The target was the Gram-negative pili assembly chaperone from Prochlorococcus.

Target sequence: MNKSLTISDSLIGSLCREIEYIRHRYKTVTISLQNSKDKILRERLLNEIISLKQRRLELIDISEQFRSKFQSSISKLFLYELCNRPL

Starting nanobody binder, numbered sequentially rather than by an antibody scheme: QVQLQESGGGLVQAGGSLRLSCAASGSDEPIRRMGWYRQAPGKQRELVAHSRFSGRTNYADSVKGRFTISRDNAKNTVYLQMNSLKPEDTAVYYCNAEIYAPSGSSVNYWGQGTQVTVSS

This is the structural model for those sequences.
């Protein structure tokens, strides 16, 4: 019997939703930047883009750890693929 | 145009210590992975250590317990603390940074290298 840790599908689903939120928010913020001239708003939007990109890198690392530390599943492969798509 | 600037190399006696630094500039993207490779004369370039943006690290077996990699994400800078140095650690040490391109593929950038020489 394999004694490796088991990751629930609900956790993987939550991470998939988070990366999808990041992708949607990134698109929205990018459009807002194209349309904004206000200096303060632009600074906040640029900072949010940085945060979104950094959080994606964290999710990419989590997805790689899941593939390397646990038995493969379709859910883990899907998470990995979602995290690695271009923004 | 990402540029990597290494510093901290030099000559040291066996058992001594050195601390390498590498600062990345010119990146609009956060750097996924930063680390160090080394190449001794007549040998292939080999991984020494790398650190991911998350803080997760990886080390070559030959340096575990003696070298410590750390990373300052705000400064895009990686450090390699090298303790208990041995003559076999003598090499040119190269900084490496991996960034995801907009296309989704990774791009690797390399520094010019800094010489580390450990005398017996």
């Amino acid at each position: 019997m394999n004694k490796s840790l088991t990751i629930s599908d609900s956790l993987i689903g939550s991470l998939c939703r988070e990366i999808e939120y990041i992708r949607h928010r990134y698109k929205t913020v990018t459009i807002s930047l194209q349309n904004s001239k206000d200096k303060i708003l632009r600074e906040r939007l640029l900072n949010e883009i940085i945060s979104l990109k950094q959080r994606r890198l964290e999710l990419i690392d989590i997805s790689e750890q899941f593939r390397s530390k646990f038995q493969s599943s379709i859910s883990k492969l899907f998470l990995y693929e979602l995290c690695n798509r271009p923004l | 145009q990402v540029q990597l600037q290494e510093s901290g190399g030099g000559l040291v006696q066996a058992g001594g210590s050195l601390r390498l630094s590498c600062a990345a500039s010119g990146s609009d993207e956060p750097i996924r992975r930063m680390g160090w490779y080394r190449q001794a004369p007549g040998k292939q370039r080999e991984l020494v250590a790398h650190s991911r943006f998350s803080g997760r690290t990886n080390y070559a077996d030959s340096v575990k317990g003696r070298f410590t990699i750390s990373r300052d994400n705000a400064k895009n800078t990686v450090y390699l603390q090298m303790n208990s140095l041995k003559p076999e650690d003598t090499a040119v040490y190269y900084c490496n940074a991996e960034i995801y391109a907009p296309s989704g593929s990774s791009v690797n950038y390399w520094g010019q290298g800094t010489q580390v020489t450990v005398s017996s």

All structures and binding outcomes described here were computed predictions, not laboratory measurements.

## Step 1: I31H/G104E

Binder Ile31 in CDR1 only grazed target Leu57, as Gly104 in CDR3 did target Pro86. The I31H/G104E variant was expected to bind more weakly than the starting design, which remained the incumbent, the best design so far. Both new side chains stayed marginal to the interface, so the contacts did not explain the loss.

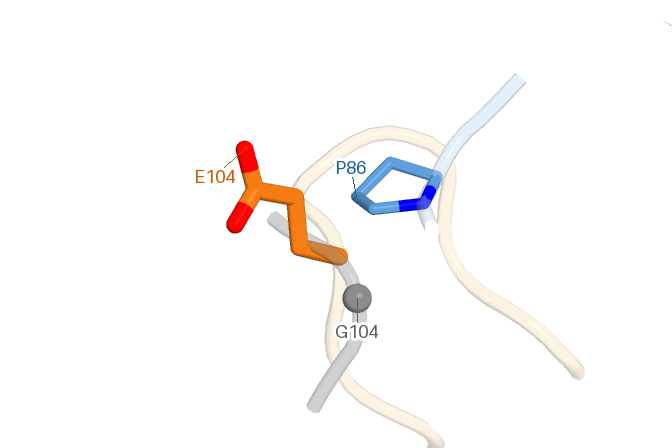
G104E beside target Pro86, with the old side chain in gray, the new one in orange and the target in blue. The close-ups each come from a single predicted structure, whose polar contacts are dashed; the text counts only contacts that most of the models share.

## Step 2: A101P

Binder Ala101 in CDR3 had no steady contact with the target. With A101P, the complex was predicted to be more stable, and the variant became the incumbent. Pro101 only brushed target Arg56, but binder Tyr100 now packed against that arginine, and binder Pro102 against target Lys53 and Leu87. The benefit probably came from how the loop presented these neighbors.

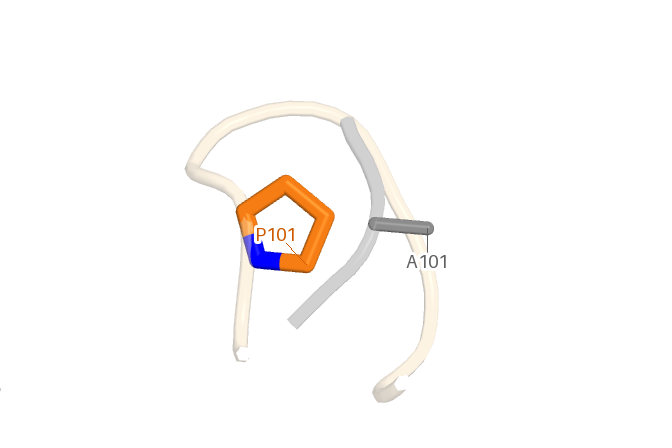
A101P, with no target residue near enough to be drawn.

## Step 3: R52T

Binder Arg52 in CDR2 formed salt bridges with target Asp61 and Glu64. Predicted binding for R52T was on par with the incumbent's, and the edit was not kept. Thr52 hydrogen-bonded to and packed on Asp61, while binder Ser54 lost its bond to that residue. Binder Arg33 and Arg56 gained salt bridges to Glu64, plausibly compensating for the missing charge.

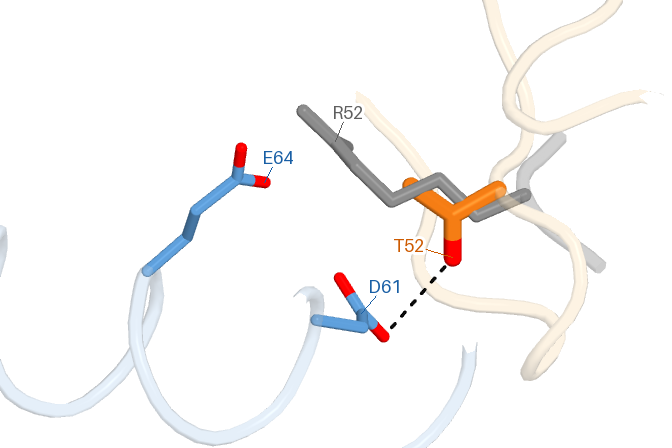
R52T with target Asp61 and Glu64.

## Step 4: P30L

Binder Pro30 in CDR1 rested on Lys53, Gln54 and Leu57 of a target helix. Next to the incumbent, P30L was predicted to bind far worse. Leucine touched the same three residues, but packing was lost between binder Glu29 and target Lys53, and between binder Tyr100 and target Leu57. Proline's compact ring and constrained backbone may have seated the binder in a way leucine could not.

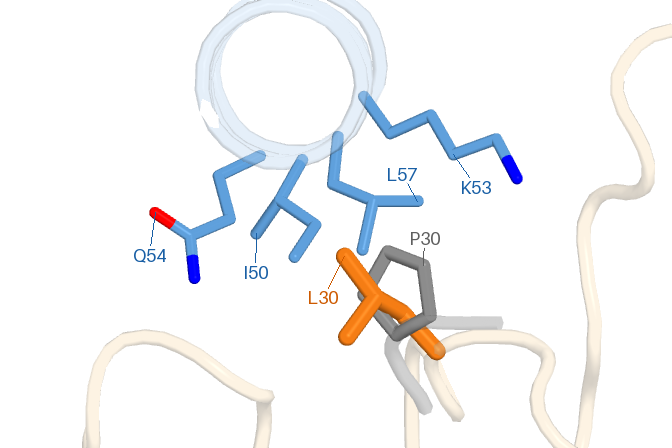
P30L with target Ile50, Lys53, Gln54 and Leu57.

## Step 5: S54L

Binder Ser54 in CDR2 lay against target Asp61 and hydrogen-bonded to it. One would have expected S54L to bind more weakly than the incumbent. Leucine traded the bond for packing on target Glu58, Asp61 and Ile62. Binder Arg56 gained a salt bridge to target Glu64, while binder Tyr100 left target Leu57. A bulky nonpolar group probably suited this acidic patch poorly.

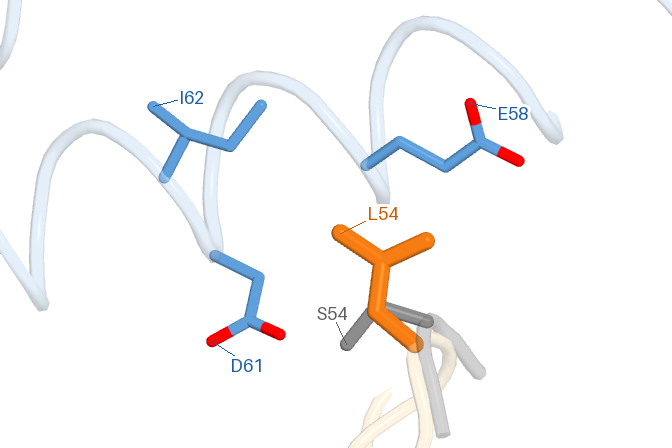
S54L with target Glu58, Asp61 and Ile62.

## Step 6: P102I

Binder Pro102 nestled against target Tyr26, Lys53 and Leu87, sharing a backbone-to-backbone hydrogen bond with Leu87. Once the binder acquired P102I, the modelled complex was less stable. Isoleucine still touched Lys53 and Leu87 but lost Tyr26 and the hydrogen bond, and binder Tyr100 came off target Leu57. Proline's shape seemed to matter more than hydrophobicity alone.

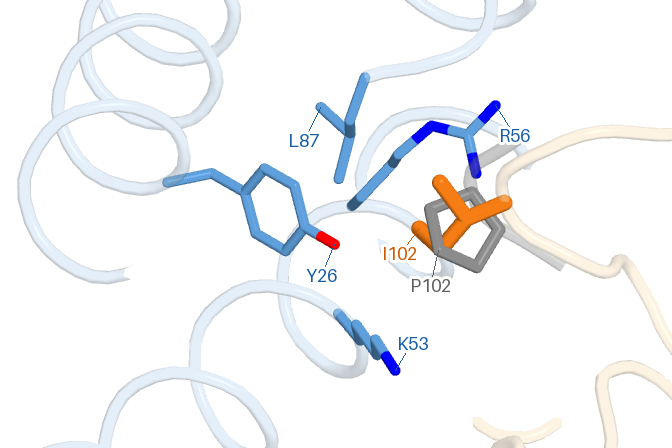
P102I with target Tyr26, Lys53, Arg56 and Leu87.

## Step 7: S54Y/Y100N

Binder Ser54 bonded to target Asp61, while binder Tyr100 packed on target Arg56, Leu57 and Ile60 and hydrogen-bonded to target Asn84. Computed binding for S54Y/Y100N was weaker than the incumbent's. Tyr54 turned to target Gln54 and Glu58. Asn100 kept Leu57 and Ile60 and bonded through its backbone to target Arg56, but no longer reached Asn84. Either added bulk at 54 or lost reach at 100 could have been responsible.

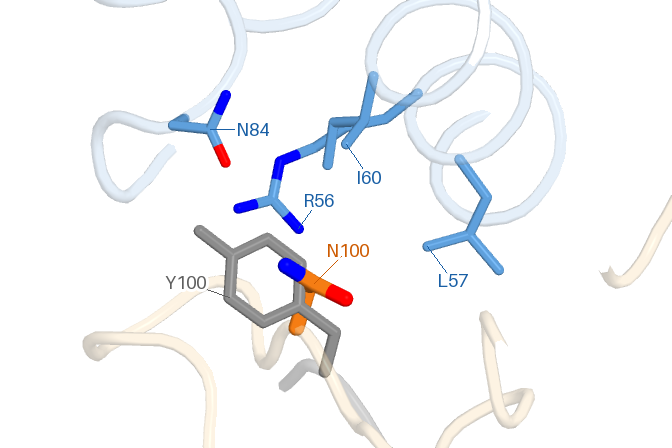
Y100N with target Arg56, Leu57, Ile60 and Asn84.

## Step 8: Y100W/S103G

Binder Tyr100 spanned target Arg56, Leu57, Ile60 and Asn84, whereas binder Ser103 only skimmed target Pro86. Beside the incumbent, Y100W/S103G was predicted to bind worse. Tryptophan packed on Ile60 and Asn84 without tyrosine's hydrogen bonds, and Gly103 remained peripheral. The larger ring may have fitted less well, although glycine could also have loosened the loop.

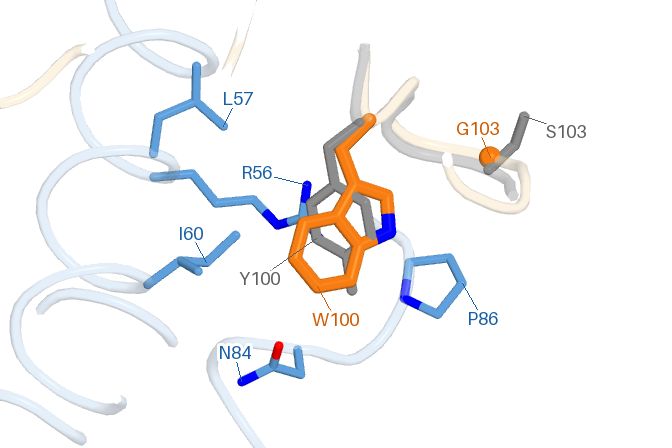
Y100W/S103G with target Arg56, Leu57, Ile60, Asn84 and Pro86.

## Step 9: E29Q/P30E

Binder Glu29 formed a salt bridge with target Lys53, and binder Pro30 covered target Lys53, Gln54 and Leu57. The E29Q/P30E variant was expected to hold the target more weakly than the incumbent did. Both new residues made only glancing contact. Moving the negative charge one position along apparently replaced neither the salt bridge nor the proline's packing.

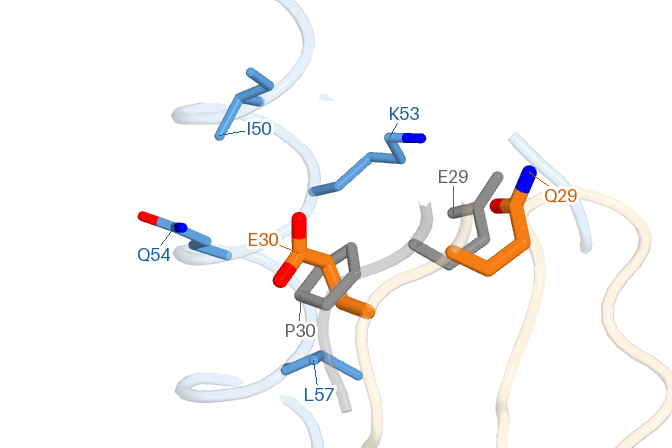
E29Q/P30E with target Ile50, Lys53, Gln54 and Leu57.

## Step 10: I31V/R56S

Binder Ile31 scarcely met target Leu57, but binder Arg56 in CDR2 made a salt bridge with target Asp61 and packed on target Gln65. With I31V/R56S, the complex was predicted to be less stable. Val31 stayed marginal, and Ser56 merely grazed Gln65. Losing a long, positive side chain beside the acidic helix was the likelier cause, though the edits were not separated.

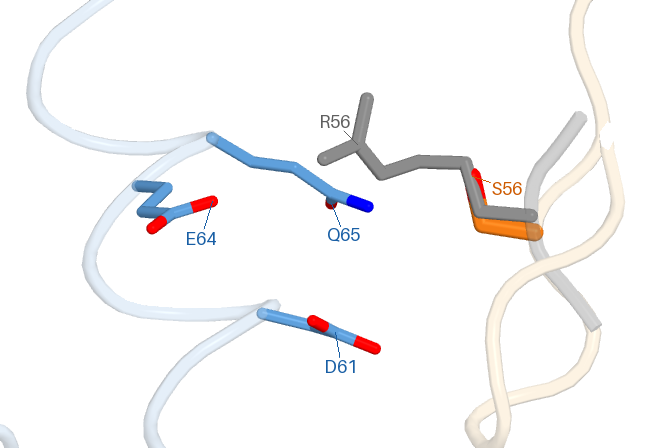
Binder edit R56S with target Asp61, Glu64 and Gln65.

## Step 11: R52V/P102L

Binder Arg52 paired with target Asp61 and Glu64, and binder Pro102 sat against target Tyr26, Lys53 and Leu87. Modelled binding for R52V/P102L was much weaker than the incumbent's. Val52 touched Asp61 without offering a polar partner. Leu102 kept only the packing on Leu87, and binder Tyr100 lost target Leu57. Giving up polar interactions in two loops at once probably compounded the damage.

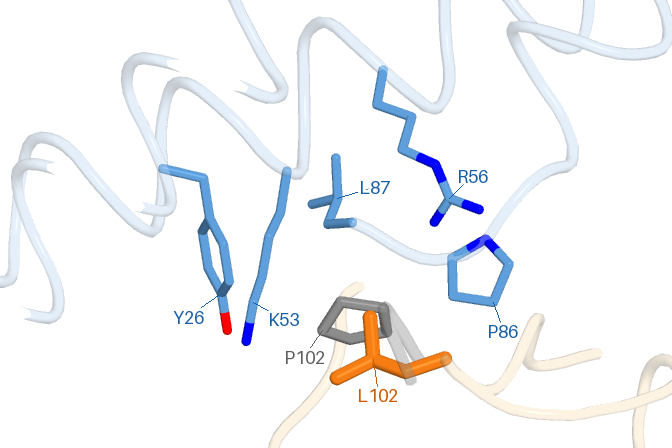
P102L with target Tyr26, Lys53, Arg56, Pro86 and Leu87.

## Step 12: E29S/R52N

Binder Glu29 and Arg52 supplied salt bridges, the first to target Lys53 and the second to target Asp61 and Glu64. Next to the incumbent, E29S/R52N was predicted to bind far worse. Ser29 hardly reached Lys53, although the backbone of binder Asp28 bonded to it. Asn52 hydrogen-bonded to Asp61, and binder Arg33 picked up Glu64. Because this resembled the tolerated R52T arrangement, the loss of Glu29 was the stronger suspect, though unproven.

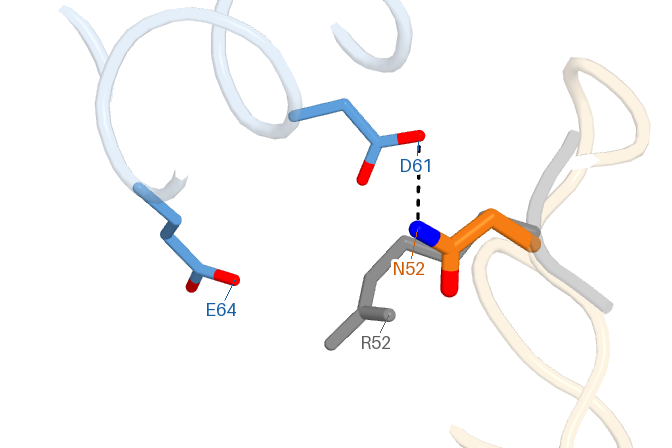
R52N with target Asp61 and Glu64.

## Step 13: E29Q/R56N

Binder Glu29 and Arg56 met opposite charges on target Lys53 and Asp61, respectively. One would have expected E29Q/R56N to bind much more weakly than the incumbent. Gln29 hydrogen-bonded to Lys53 and Asn56 to target Gln65, but both salt bridges were gone. Neutral amides seemed poor substitutes for this pair of charges, with each edit's share unknown.

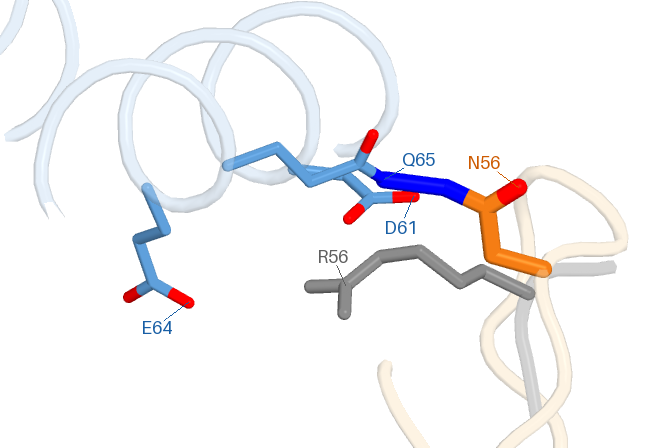
Binder edit R56N with target Asp61, Glu64 and Gln65.

## Step 14: P101K

Binder Pro101 made only light contact with target Arg56. With P101K, the computed complex was about as stable as before, and the incumbent stayed. Lys101 bonded through its backbone to target Arg56, while binder Pro102 lost its packing on target Lys53. These changes may have offset each other, and the result suggested that proline's ring was not essential at 101.

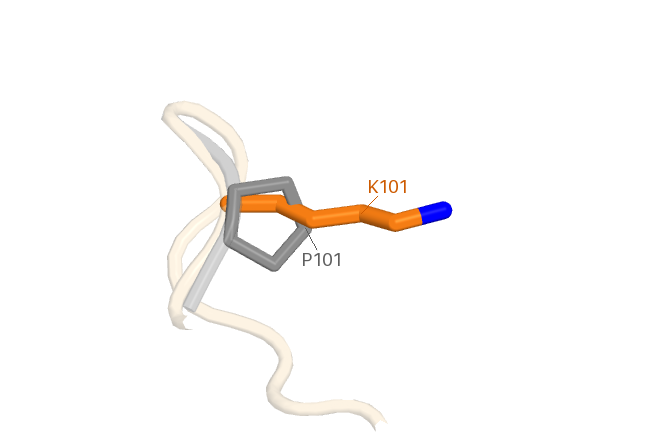
P101K, with no target residue close enough to appear.

## Step 15: P102E

Binder Pro102 packed on target Tyr26, Leu87 and the positively charged Lys53. Predicted binding for P102E was weaker than the incumbent's. Yet glutamate formed a salt bridge with Lys53, hydrogen-bonded to Tyr26 and preserved the backbone bond to Leu87. As with isoleucine and leucine here, binder Tyr100 lost target Leu57. The new polar contacts probably could not repay the loss of proline's packing and its control of loop shape.

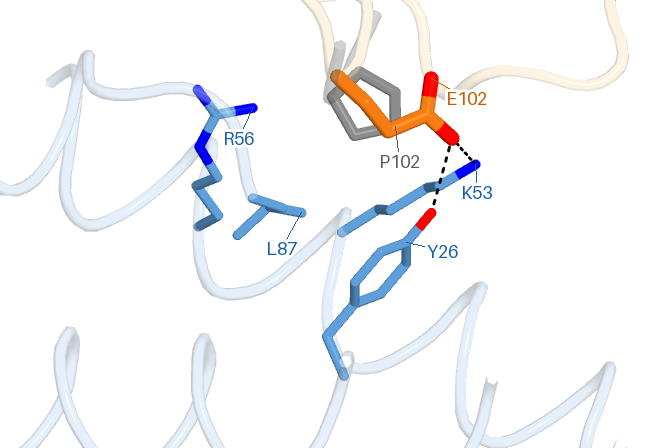
P102E with target Tyr26, Lys53, Arg56 and Leu87.

## Step 16: R32Y/N58D

Binder Arg32 in CDR1 leaned on target Leu57 and formed a salt bridge with target Glu64, while binder Asn58 in CDR2 had no steady target contact. Next to the incumbent, R32Y/N58D was predicted to bind better, and both edits were carried forward with A101P.

Tyr32 lay across target Leu57, Ile60, Asp61 and Glu64 and hydrogen-bonded to Glu64, whereas Asp58 stayed off the interface. Among other shifts, binder Arg56 gained a salt bridge to Glu64 and binder Arg52 lost its bridge to Asp61. A broad ring with a polar tip plausibly suited this partly hydrophobic, partly acidic surface, but a contribution from N58D could not be excluded.

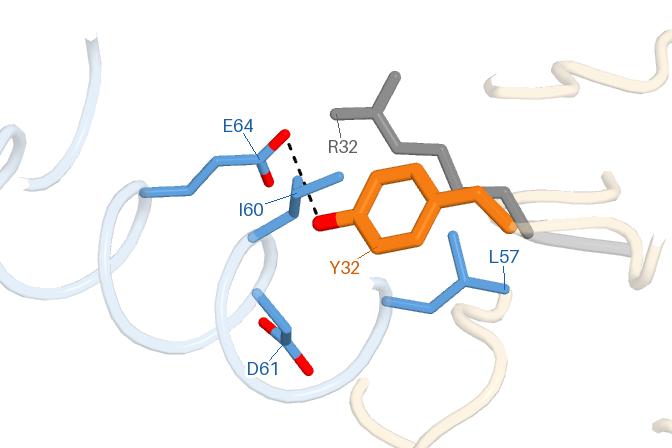
R32Y with target Leu57, Ile60, Asp61 and Glu64.

## Step 17: S54D/S105V

Binder Ser54 hydrogen-bonded to target Asp61, and binder Ser105 in CDR3 just brushed target Asn84. The S54D/S105V variant was expected to bind far more weakly than the new incumbent. It could not be placed reliably on the target, so its contacts were unknown. Repulsion between Asp54 and Asp61 was a reasonable guess, although the valine may also have mattered.

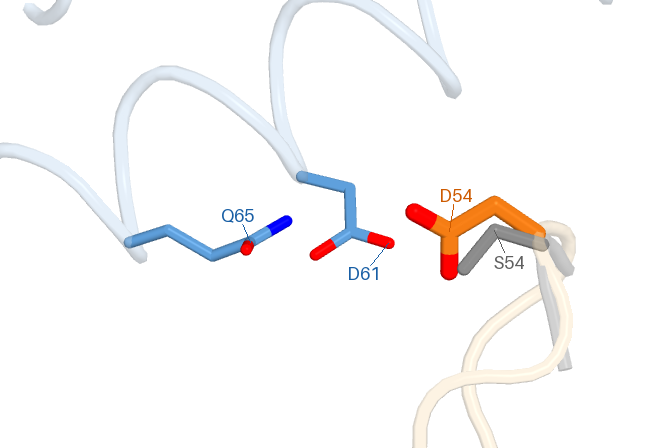
S54D with target Asp61 and Gln65, shown by laying the variant onto the earlier design's pose.

## Step 18: R56Y

Binder Arg56 now made salt bridges with target Asp61 and Glu64 and rested on target Gln65. Once the binder acquired R56Y, the modelled complex was less stable. Tyr56 found no lasting target contact. Binder Arg52 regained its bridge to Asp61, and binder Tyr32 left Glu64 to hydrogen-bond with Asp61. Together with the serine and asparagine variants, this single edit suggested that position 56 needed both reach and positive charge.

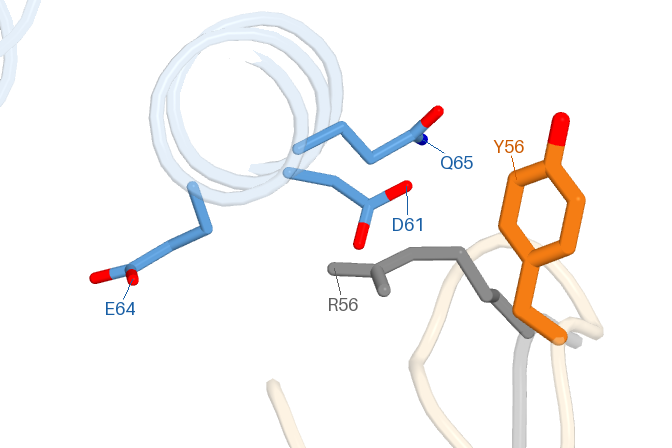
Binder edit R56Y with target Asp61, Glu64 and Gln65.

## Step 19: R52T/Y100R

Binder Arg52 paired with target Glu64, while binder Tyr100 packed on target Leu57 and Ile60 and bonded through its backbone to target Arg56. Predicted binding for R52T/Y100R was stronger than the incumbent's, and both edits were kept.

Thr52 packed on and hydrogen-bonded to target Asp61 as binder Ser54 let go of it. Arg100 retained the backbone bond and Ile60, adding a salt bridge to Glu64 and a hydrogen bond to target Asn84. Binder Pro102 also regained packing on target Lys53. Since R52T alone had been neutral, arginine's reach and charge at 100 probably helped, but that earlier comparison involved a different incumbent, and the edits may have cooperated.

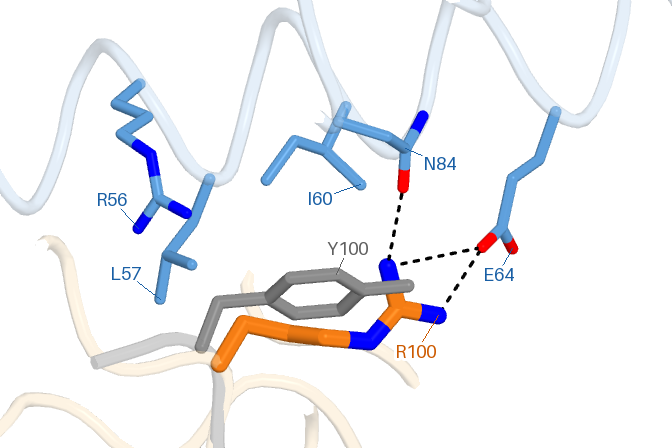
Y100R with target Arg56, Leu57, Ile60, Glu64 and Asn84.

## The resulting design

The best design carried R32Y/R52T/N58D/Y100R/A101P. It was predicted to bind far better than the starting nanobody, and its interface was modelled with confidence.

Final sequence: QVQLQESGGGLVQAGGSLRLSCAASGSDEPIYRMGWYRQAPGKQRELVAHSTFSGRTDYADSVKGRFTISRDNAKNTVYLQMNSLKPEDTAVYYCNAEIRPPSGSSVNYWGQGTQVTVSS

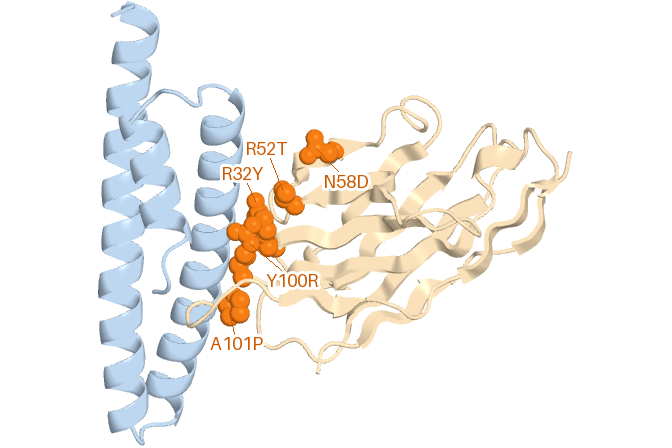
The whole final complex, with the target in pale blue, the binder in pale orange and side chains that differ from the start as orange spheres.

## What the target asked of a binder

The predictions favored matching charges along the target helix, with binder Glu29 opposite target Lys53 and binder arginines at 33, 56 and 100 around the acidic patch of target Asp61 and Glu64. Every variant lacking binder Glu29 or Arg56 fared worse, although Glu29 was never changed alone. Binder position 52 could give up its charge when threonine bonded to Asp61 and other arginines covered Glu64.

They also favored close packing, with binder Tyr32 across target Leu57 and Ile60, and the unedited binder Phe53 against target Gln54 and Leu57. Proline was preferred at binder position 30, against the helix, and at 102, against target Tyr26, Lys53 and Leu87. Binder position 101, which bonded through its backbone, accepted proline or lysine.

The predictions argued against replacing binder Pro30 or Pro102, even for an extra salt bridge, and against bulky or acidic side chains at binder position 54. Asparagine and tryptophan at binder position 100 also looked unfavorable, though that evidence came only from paired edits.